Q: The target is BolA, a DNA-binding transcriptional regulator from Escherichia coli: MMIRERIEEKLRAAFQPVFLEVVDESYRHNVPAGSESHFKVVLVSDRFTGERFLNRHRMIYSTLAEELSTTVHALALHTYTIKEWEGLQDTVFASPPCRGAGSIA

The starting design is a 75-residue minibinder: SKREEIRKLLRKIVKFFRENNKIISETFDLMLEEDVDFKEVADFLELIHKNRTKGPGREKLKKMIDEFWNLVKNQ

This is the structural model for those sequences.
Amino acid sequence: MMIRERIEEKLRAAFQPVFLEVVDESYRHNVPAGSESHFKVVLVSDRFTGERFLNRHRMIYSTLAEELSTTVHALALHTYTIKEWEGLQDTVFASPPCRGAGSIA
Amino acid sequence: SKREEIRKLLRKIVKFFRENNKIISETFDLMLEEDVDFKEVADFLELIHKNRTKGPGREKLKKMIDEFWNLVKNQ
């Protein structure tokens, strides 16, 4: 079973997201082919409502504790509430911000 | 000041994590923001340390995180 698929399953179960993208970006780093060690995550969920960006990261780290202790070295996290995500669609149809620092909330 | 003392220790802890190359740099940037909640930072540092089940310096890191909590609680 691929690590990417395991991450997707755990995040869907924990956050019931309206949108989830998990991308293996290990090729951008000096690691062996097939390492599955570096991931980008875009996660849109109302579980983040009222949560500061740092705590959103902590929630994801808690959910993926096993993978982070073994195989996964790095996560690039892009977290949104549904309201924040819809706000991006209304303004420009631009790609989501790379980090939570750019979120409206 | 106490805030400056807390932030000094936080930078040392972040440097330790970065040198072990296990942690996403954007998360550390959030921890170092001016308006951060130091209790949230302390909780997250404990989680990261707990997830790091192996590696050099675990006891030293634990001591630094415990010291950080003590400073934050006495603020």

How does it sit?

A: Every structure here, and every verdict on binding, is computed rather than measured. The binder's second and third helices lie against a helical face of BolA. Binder L30, M31 and F44 gather around target L54, while binder L47, I48 and N51 meet target S62, Y61 and A65, respectively. Binder T27 hydrogen-bonds to target H57, and binder D37 and E40 form salt bridges with target R52.

Q: Do the binder substitutions K12E, I24G and R52K disrupt association?

A: No, predicted association improves, and this becomes the parent sequence for the next trial. At the end of helix 3, binder R52 has no steady contact, whereas K52 rests against target L68 and H73 and hydrogen-bonds to the V72 and H73 backbone. That anchor may explain the gain, though it is not tested alone. Binder G24 only grazes BolA, and position 12 stays clear.

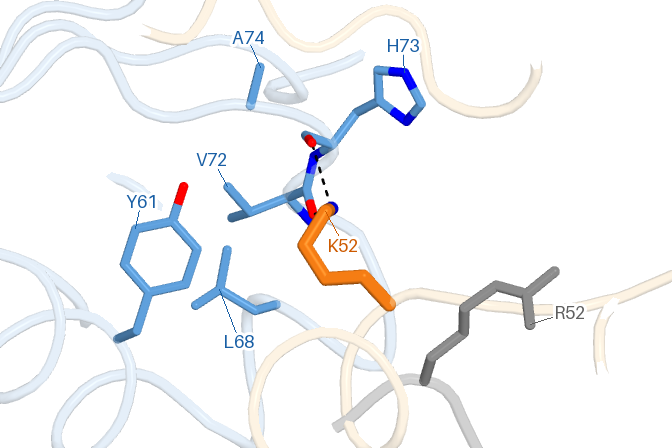
Binder R52K, with the old side chain gray, the new one orange, and target Y61, L68, V72, H73 and A74 blue. In every panel, a dashed line is a polar contact in that particular model; the description keeps to bonds found in a majority of the models.

Q: With I23W, F44E and N51S, is binding tighter or looser?

A: Far looser in the prediction, with no reliable pose, so the parent sequence stays. Binder I23 and N51 only brush BolA, but F44 lies among target L54, H57, R58 and Y61. Burying a charge there is a plausible cause.

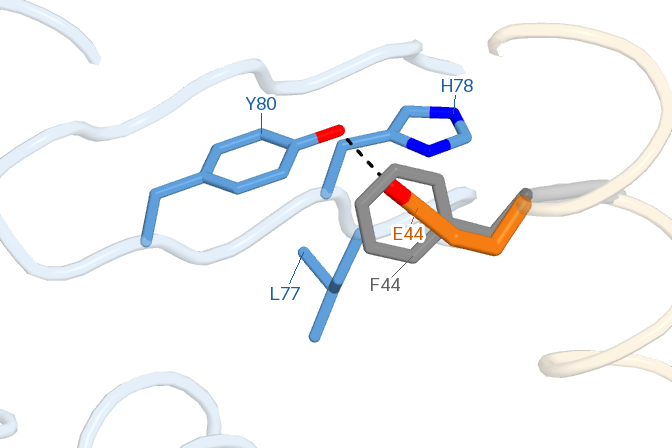
F44E, with the old binder laid onto the new pose, near target L77, H78 and Y80.

Q: Do K22L, G24I and K54N enhance affinity?

A: No, predicted affinity is comparable, and they are dropped. Binder loop residues L22 and I24 gain backbone hydrogen bonds to target H73, but binder K52 loses its bond there and position 54 loses one to target S69. These may cancel out.

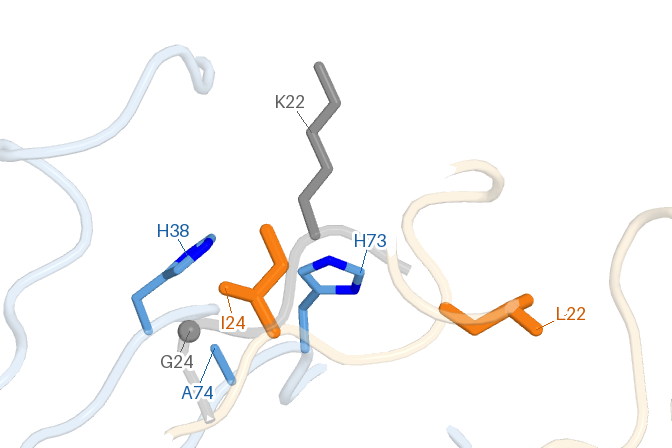
G24I and K22L beside target H38, H73 and A74.

Q: Do E40D, F44M, N51I and T53V disrupt association?

A: No, modelled association is promoted, and all four are kept. In helix 3, binder I51 settles against target A65 and L68, which asparagine only skims, plausibly a better match for that nonpolar patch. Binder M44 retains phenylalanine's partners, the shorter D40 gives up the salt bridge to target R52, and binder V53 makes no lasting contact. No single substitution can be credited.

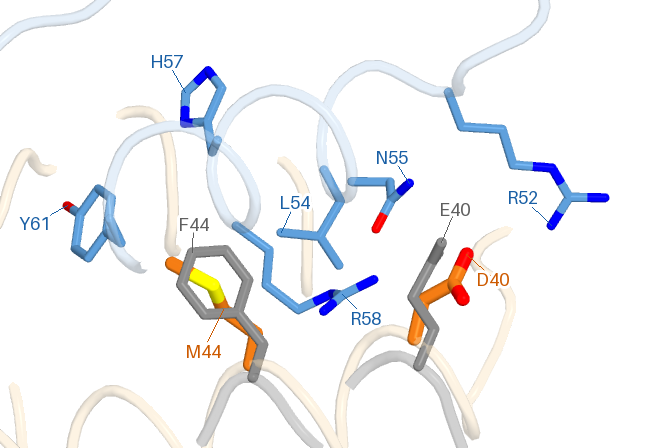
F44M and E40D among target R52, L54, N55, H57, R58 and Y61.

Q: Does the K22E variant bind more tightly or more loosely?

A: Neither; it is predicted to bind about as well and is not kept. Binder position 22 eases away from target H73 and binder L47 loses packing, while binder I23 gains a backbone bond to target L75.

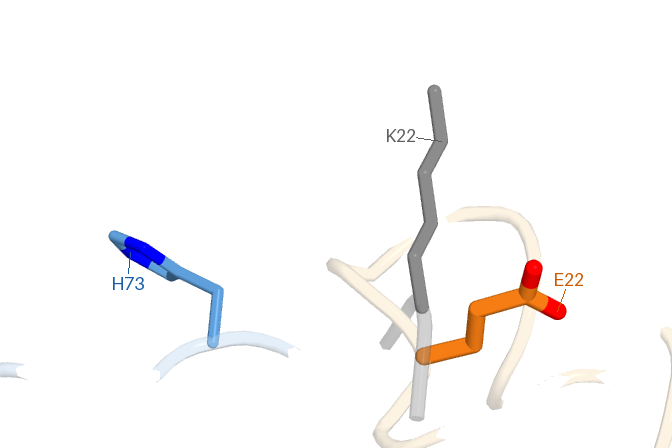
K22E beside target H73.

Q: Do E26Y, M31F, V41I and I48M enhance affinity?

A: No, predicted affinity is greatly diminished, and they are dropped. Binder M48 loses isoleucine's contact with target Y61, binder I23 also leaves that ring, and binder Y26 loses target A76. Binder positions 31 and 41 keep their contacts. Uncovering Y61 may be the main cost.

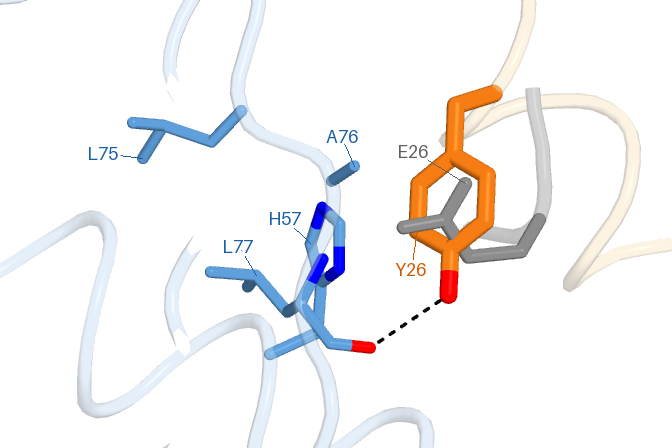
E26Y near target H57, L75, A76 and L77.

Q: Does D40M disrupt association?

A: No, computed association is essentially unaffected, and D40 stays. Methionine reaches target R52, L54 and N55, but binder M44 and L47 lose contacts along the same helix, perhaps offsetting the gain.

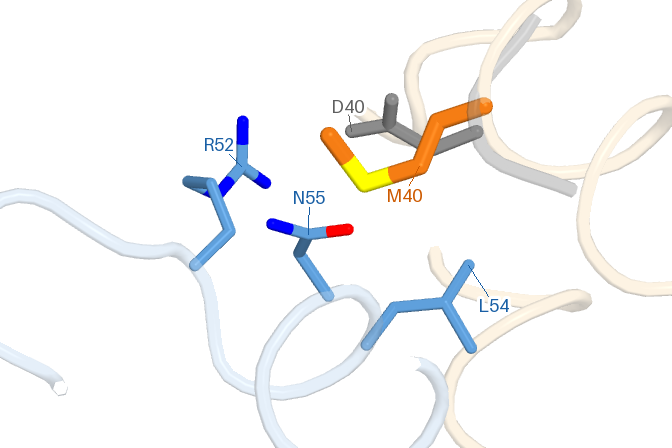
D40M beside target R52, L54 and N55.

Q: Does K22G tighten or loosen binding?

A: Neither; predicted binding is about the same, and K22 stays. Lysine leans on target H73, whereas glycine, lacking a side chain, hydrogen-bonds to it through the backbone. A few contacts elsewhere are lost at little apparent cost, and the lysine side chain seems dispensable in this loop.

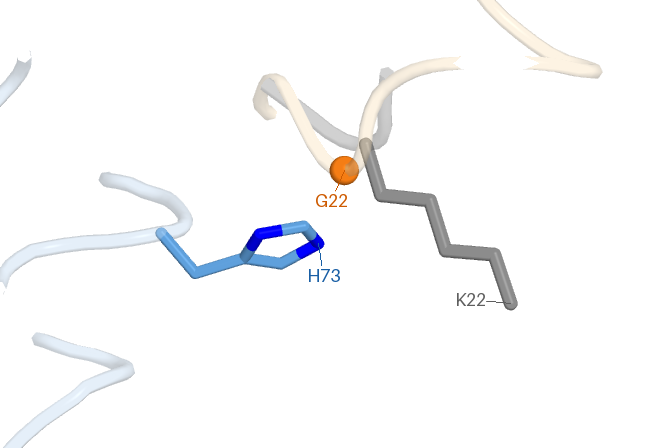
K22G beside target H73.

Q: Does the D43N variant show enhanced affinity over the parent sequence?

A: Yes, predicted affinity is slightly enhanced, and the substitution is kept. In helix 3, asparagine lies against target R58, which aspartate hardly reaches. Removing a negative charge near arginine helps here, suggesting that fit matters more than charge pairing.

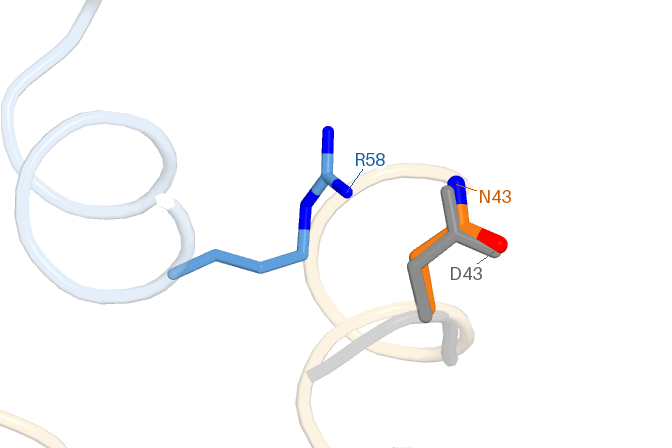
D43N beside target R58.

Q: Do T27Y, D35H, D40T and I51V disrupt association?

A: Yes, expected association falls sharply, with no dependable pose, and none is kept. Binder T27 hydrogen-bonds to target H57 and Y61, where tyrosine may be too bulky. Valine also shortens the side chain that covers target A65 and L68. Binder D35 and D40 have only marginal contacts in the parent sequence.

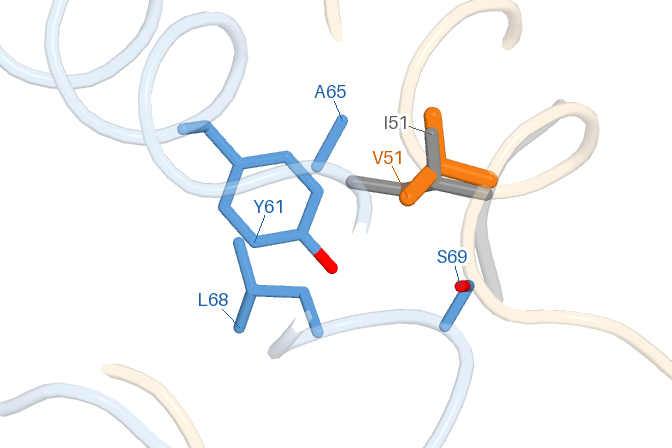
I51V near target Y61, A65, L68 and S69.

Q: With T27W, V36L, D40W and L47S, is binding tighter or looser?

A: Much looser, by prediction, and they are discarded. No trustworthy pose emerges, so the cause is uncertain. A large ring again replaces binder T27, and serine removes the leucine that lies across target R58, Y61 and S62. Binder V36 and D40 are peripheral.

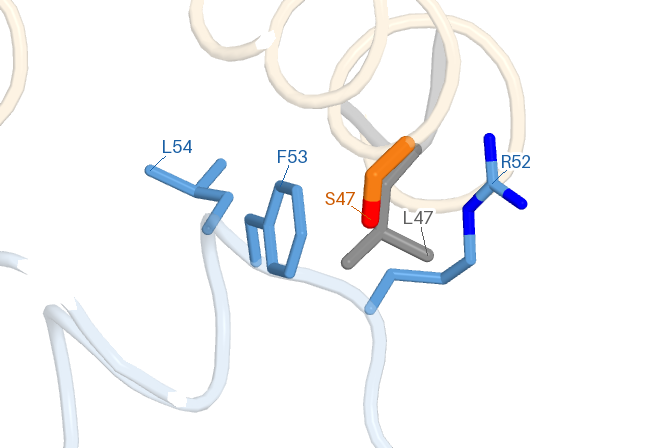
L47S, with the old binder laid onto the new pose, near target R52, F53 and L54.

Q: Do G24L, E26L, L47Y and K52Y enhance affinity?

A: No, modelled affinity is greatly diminished, so the parent sequence stands. Binder Y52 trades lysine's bonds to the backbone of target L68, V72 and H73 for contacts with Y61, A65 and L68, while binder I51 loses its patch. Binder L24, L26 and Y47 all gain contacts, apparently too little to compensate.

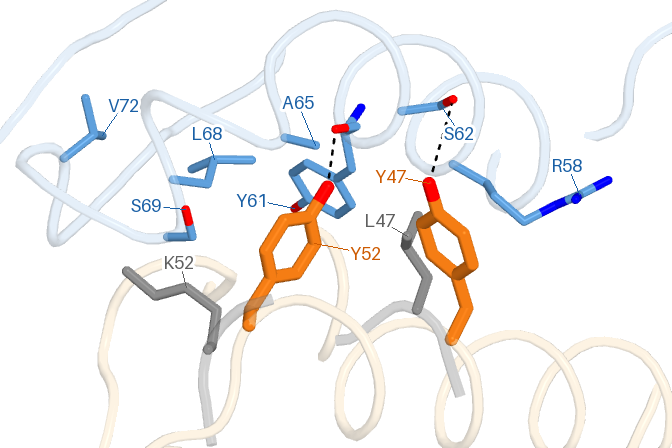
K52Y and L47Y among target R58, Y61, S62, A65, L68 and V72.

Q: Do R7Q, N21I and I23V disrupt association?

A: No, predicted association is about unchanged, and they are dropped. Binder V23 still rests on target Y61, as isoleucine does, and binder positions 7 and 21 make no steady contact.

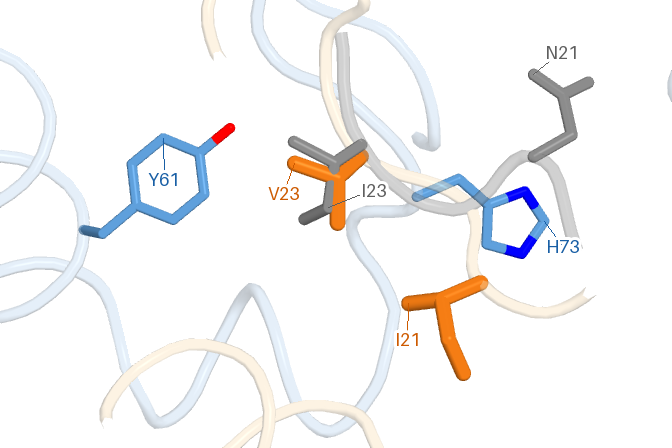
I23V and N21I near target Y61 and H73.

Q: Do N20L, K22E and A42V tighten or loosen binding?

A: They slightly tighten modelled binding, and all three are kept. Binder E22 now hydrogen-bonds to target H38 and H73, where lysine only grazes H73, and binder I23 adds contacts with target L68 and L75. Binder L20 and V42 stay off the interface. K22E alone is neutral in an earlier parent sequence, so any benefit seems to depend on context.

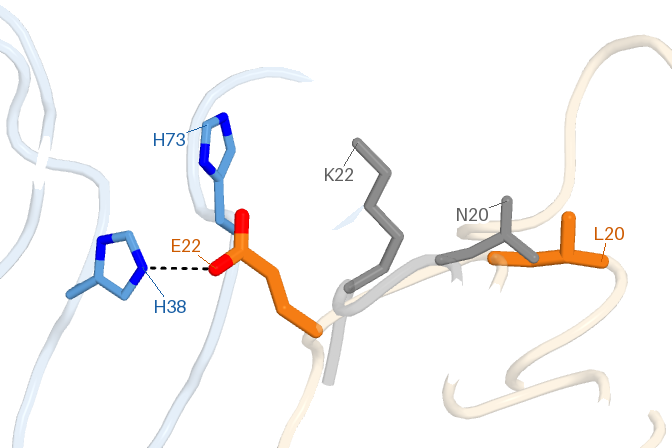
K22E and N20L near target H38 and H73.

Q: Do F16K, I23V and D29N enhance affinity?

A: No, predicted affinity is comparable, and they are not kept. Binder V23 holds target Y61 but loses L68 and the L75 backbone bond, perhaps offset by a new salt bridge from binder D35 to target R52. Binder positions 16 and 29 have no lasting partner on BolA.

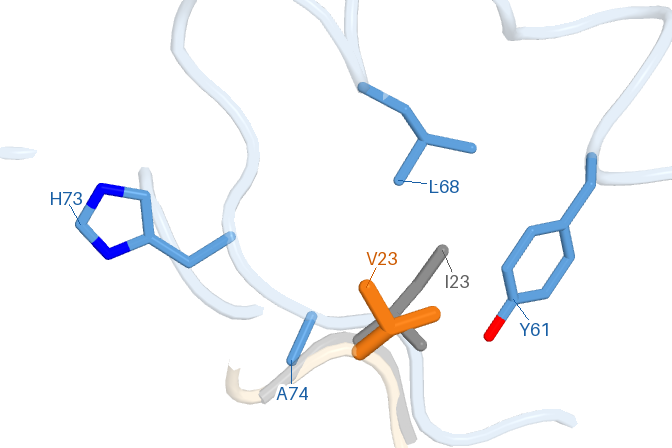
I23V near target Y61, L68, H73 and A74.

Q: Do R3K, E12K and I51L disrupt association?

A: No, computed association is essentially unaffected, and the parent sequence stays. Leucine, similarly nonpolar, covers target A65 and L68 as isoleucine does. Both helix 1 positions are off the interface.

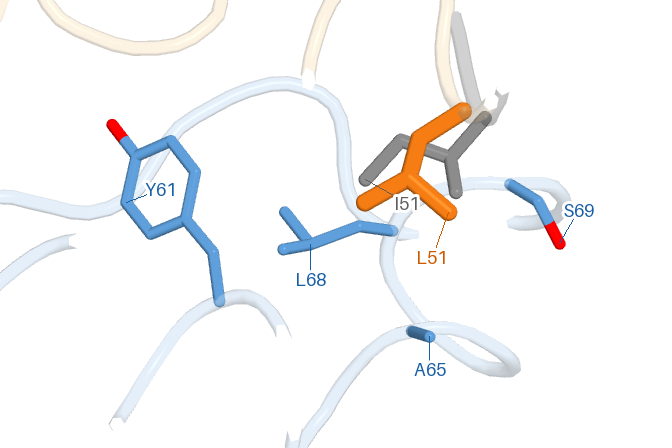
I51L beside target Y61, A65, L68 and S69.

Q: With G24S, K52R and L71M, is binding tighter or looser?

A: Neither; the variant is predicted to bind about as well and is dropped. Binder S24 adds a bond to the target L75 backbone, and binder M71 stays clear of the interface. Binder R52 keeps lysine's backbone bonds, so in this setting either basic residue can form that anchor.

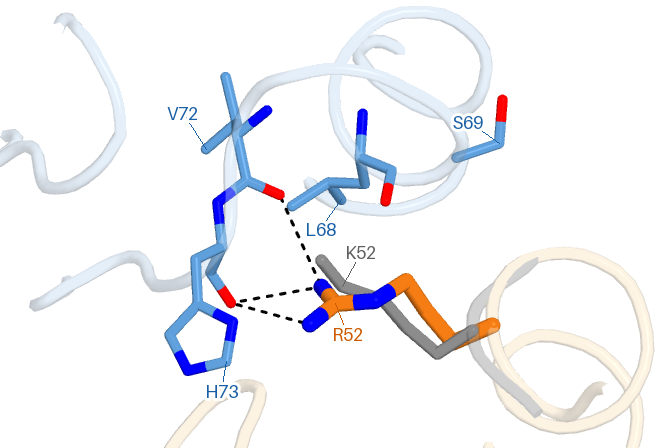
Binder K52R beside target L68, S69, V72 and H73.

Q: Which design is best overall?

A: The one carrying K12E, N20L, K22E, I24G, E40D, A42V, D43N, F44M, N51I, R52K and T53V. It has a confidently modelled interface and is predicted to bind far better than the start: SKREEIRKLLREIVKFFRELNEIGSETFDLMLEEDVDFKDVVNMLELIHKIKVKGPGREKLKKMIDEFWNLVKNQ

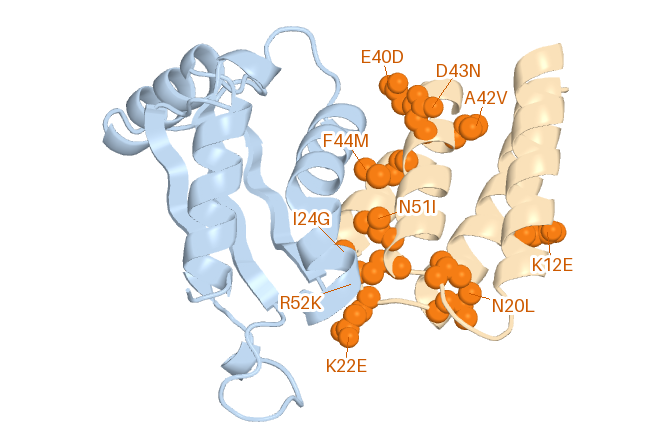
The final complex, with BolA pale blue, the binder pale orange and side chains that differ from the start as orange spheres.

Q: What does BolA want from a binder?

A: The predictions favor nonpolar side chains along its helical face: binder L30, M31, V41 and M44 around target L54; binder I23, L47 and I48 around target Y61; and isoleucine or leucine at binder 51 over target A65 and L68. They also favor polar anchors: a small threonine at binder 27 for target H57 and Y61, lysine (or, in the final setting, arginine) at binder 52 for the backbone around target V72, and possibly glutamate at binder 22 for target H38 and H73. Asparagine is slightly favored at binder 43. They disfavor combinations with large rings at binder 27 or 52, glutamate at 44, serine or tyrosine at 47, or methionine at 48, though none of these is tested alone.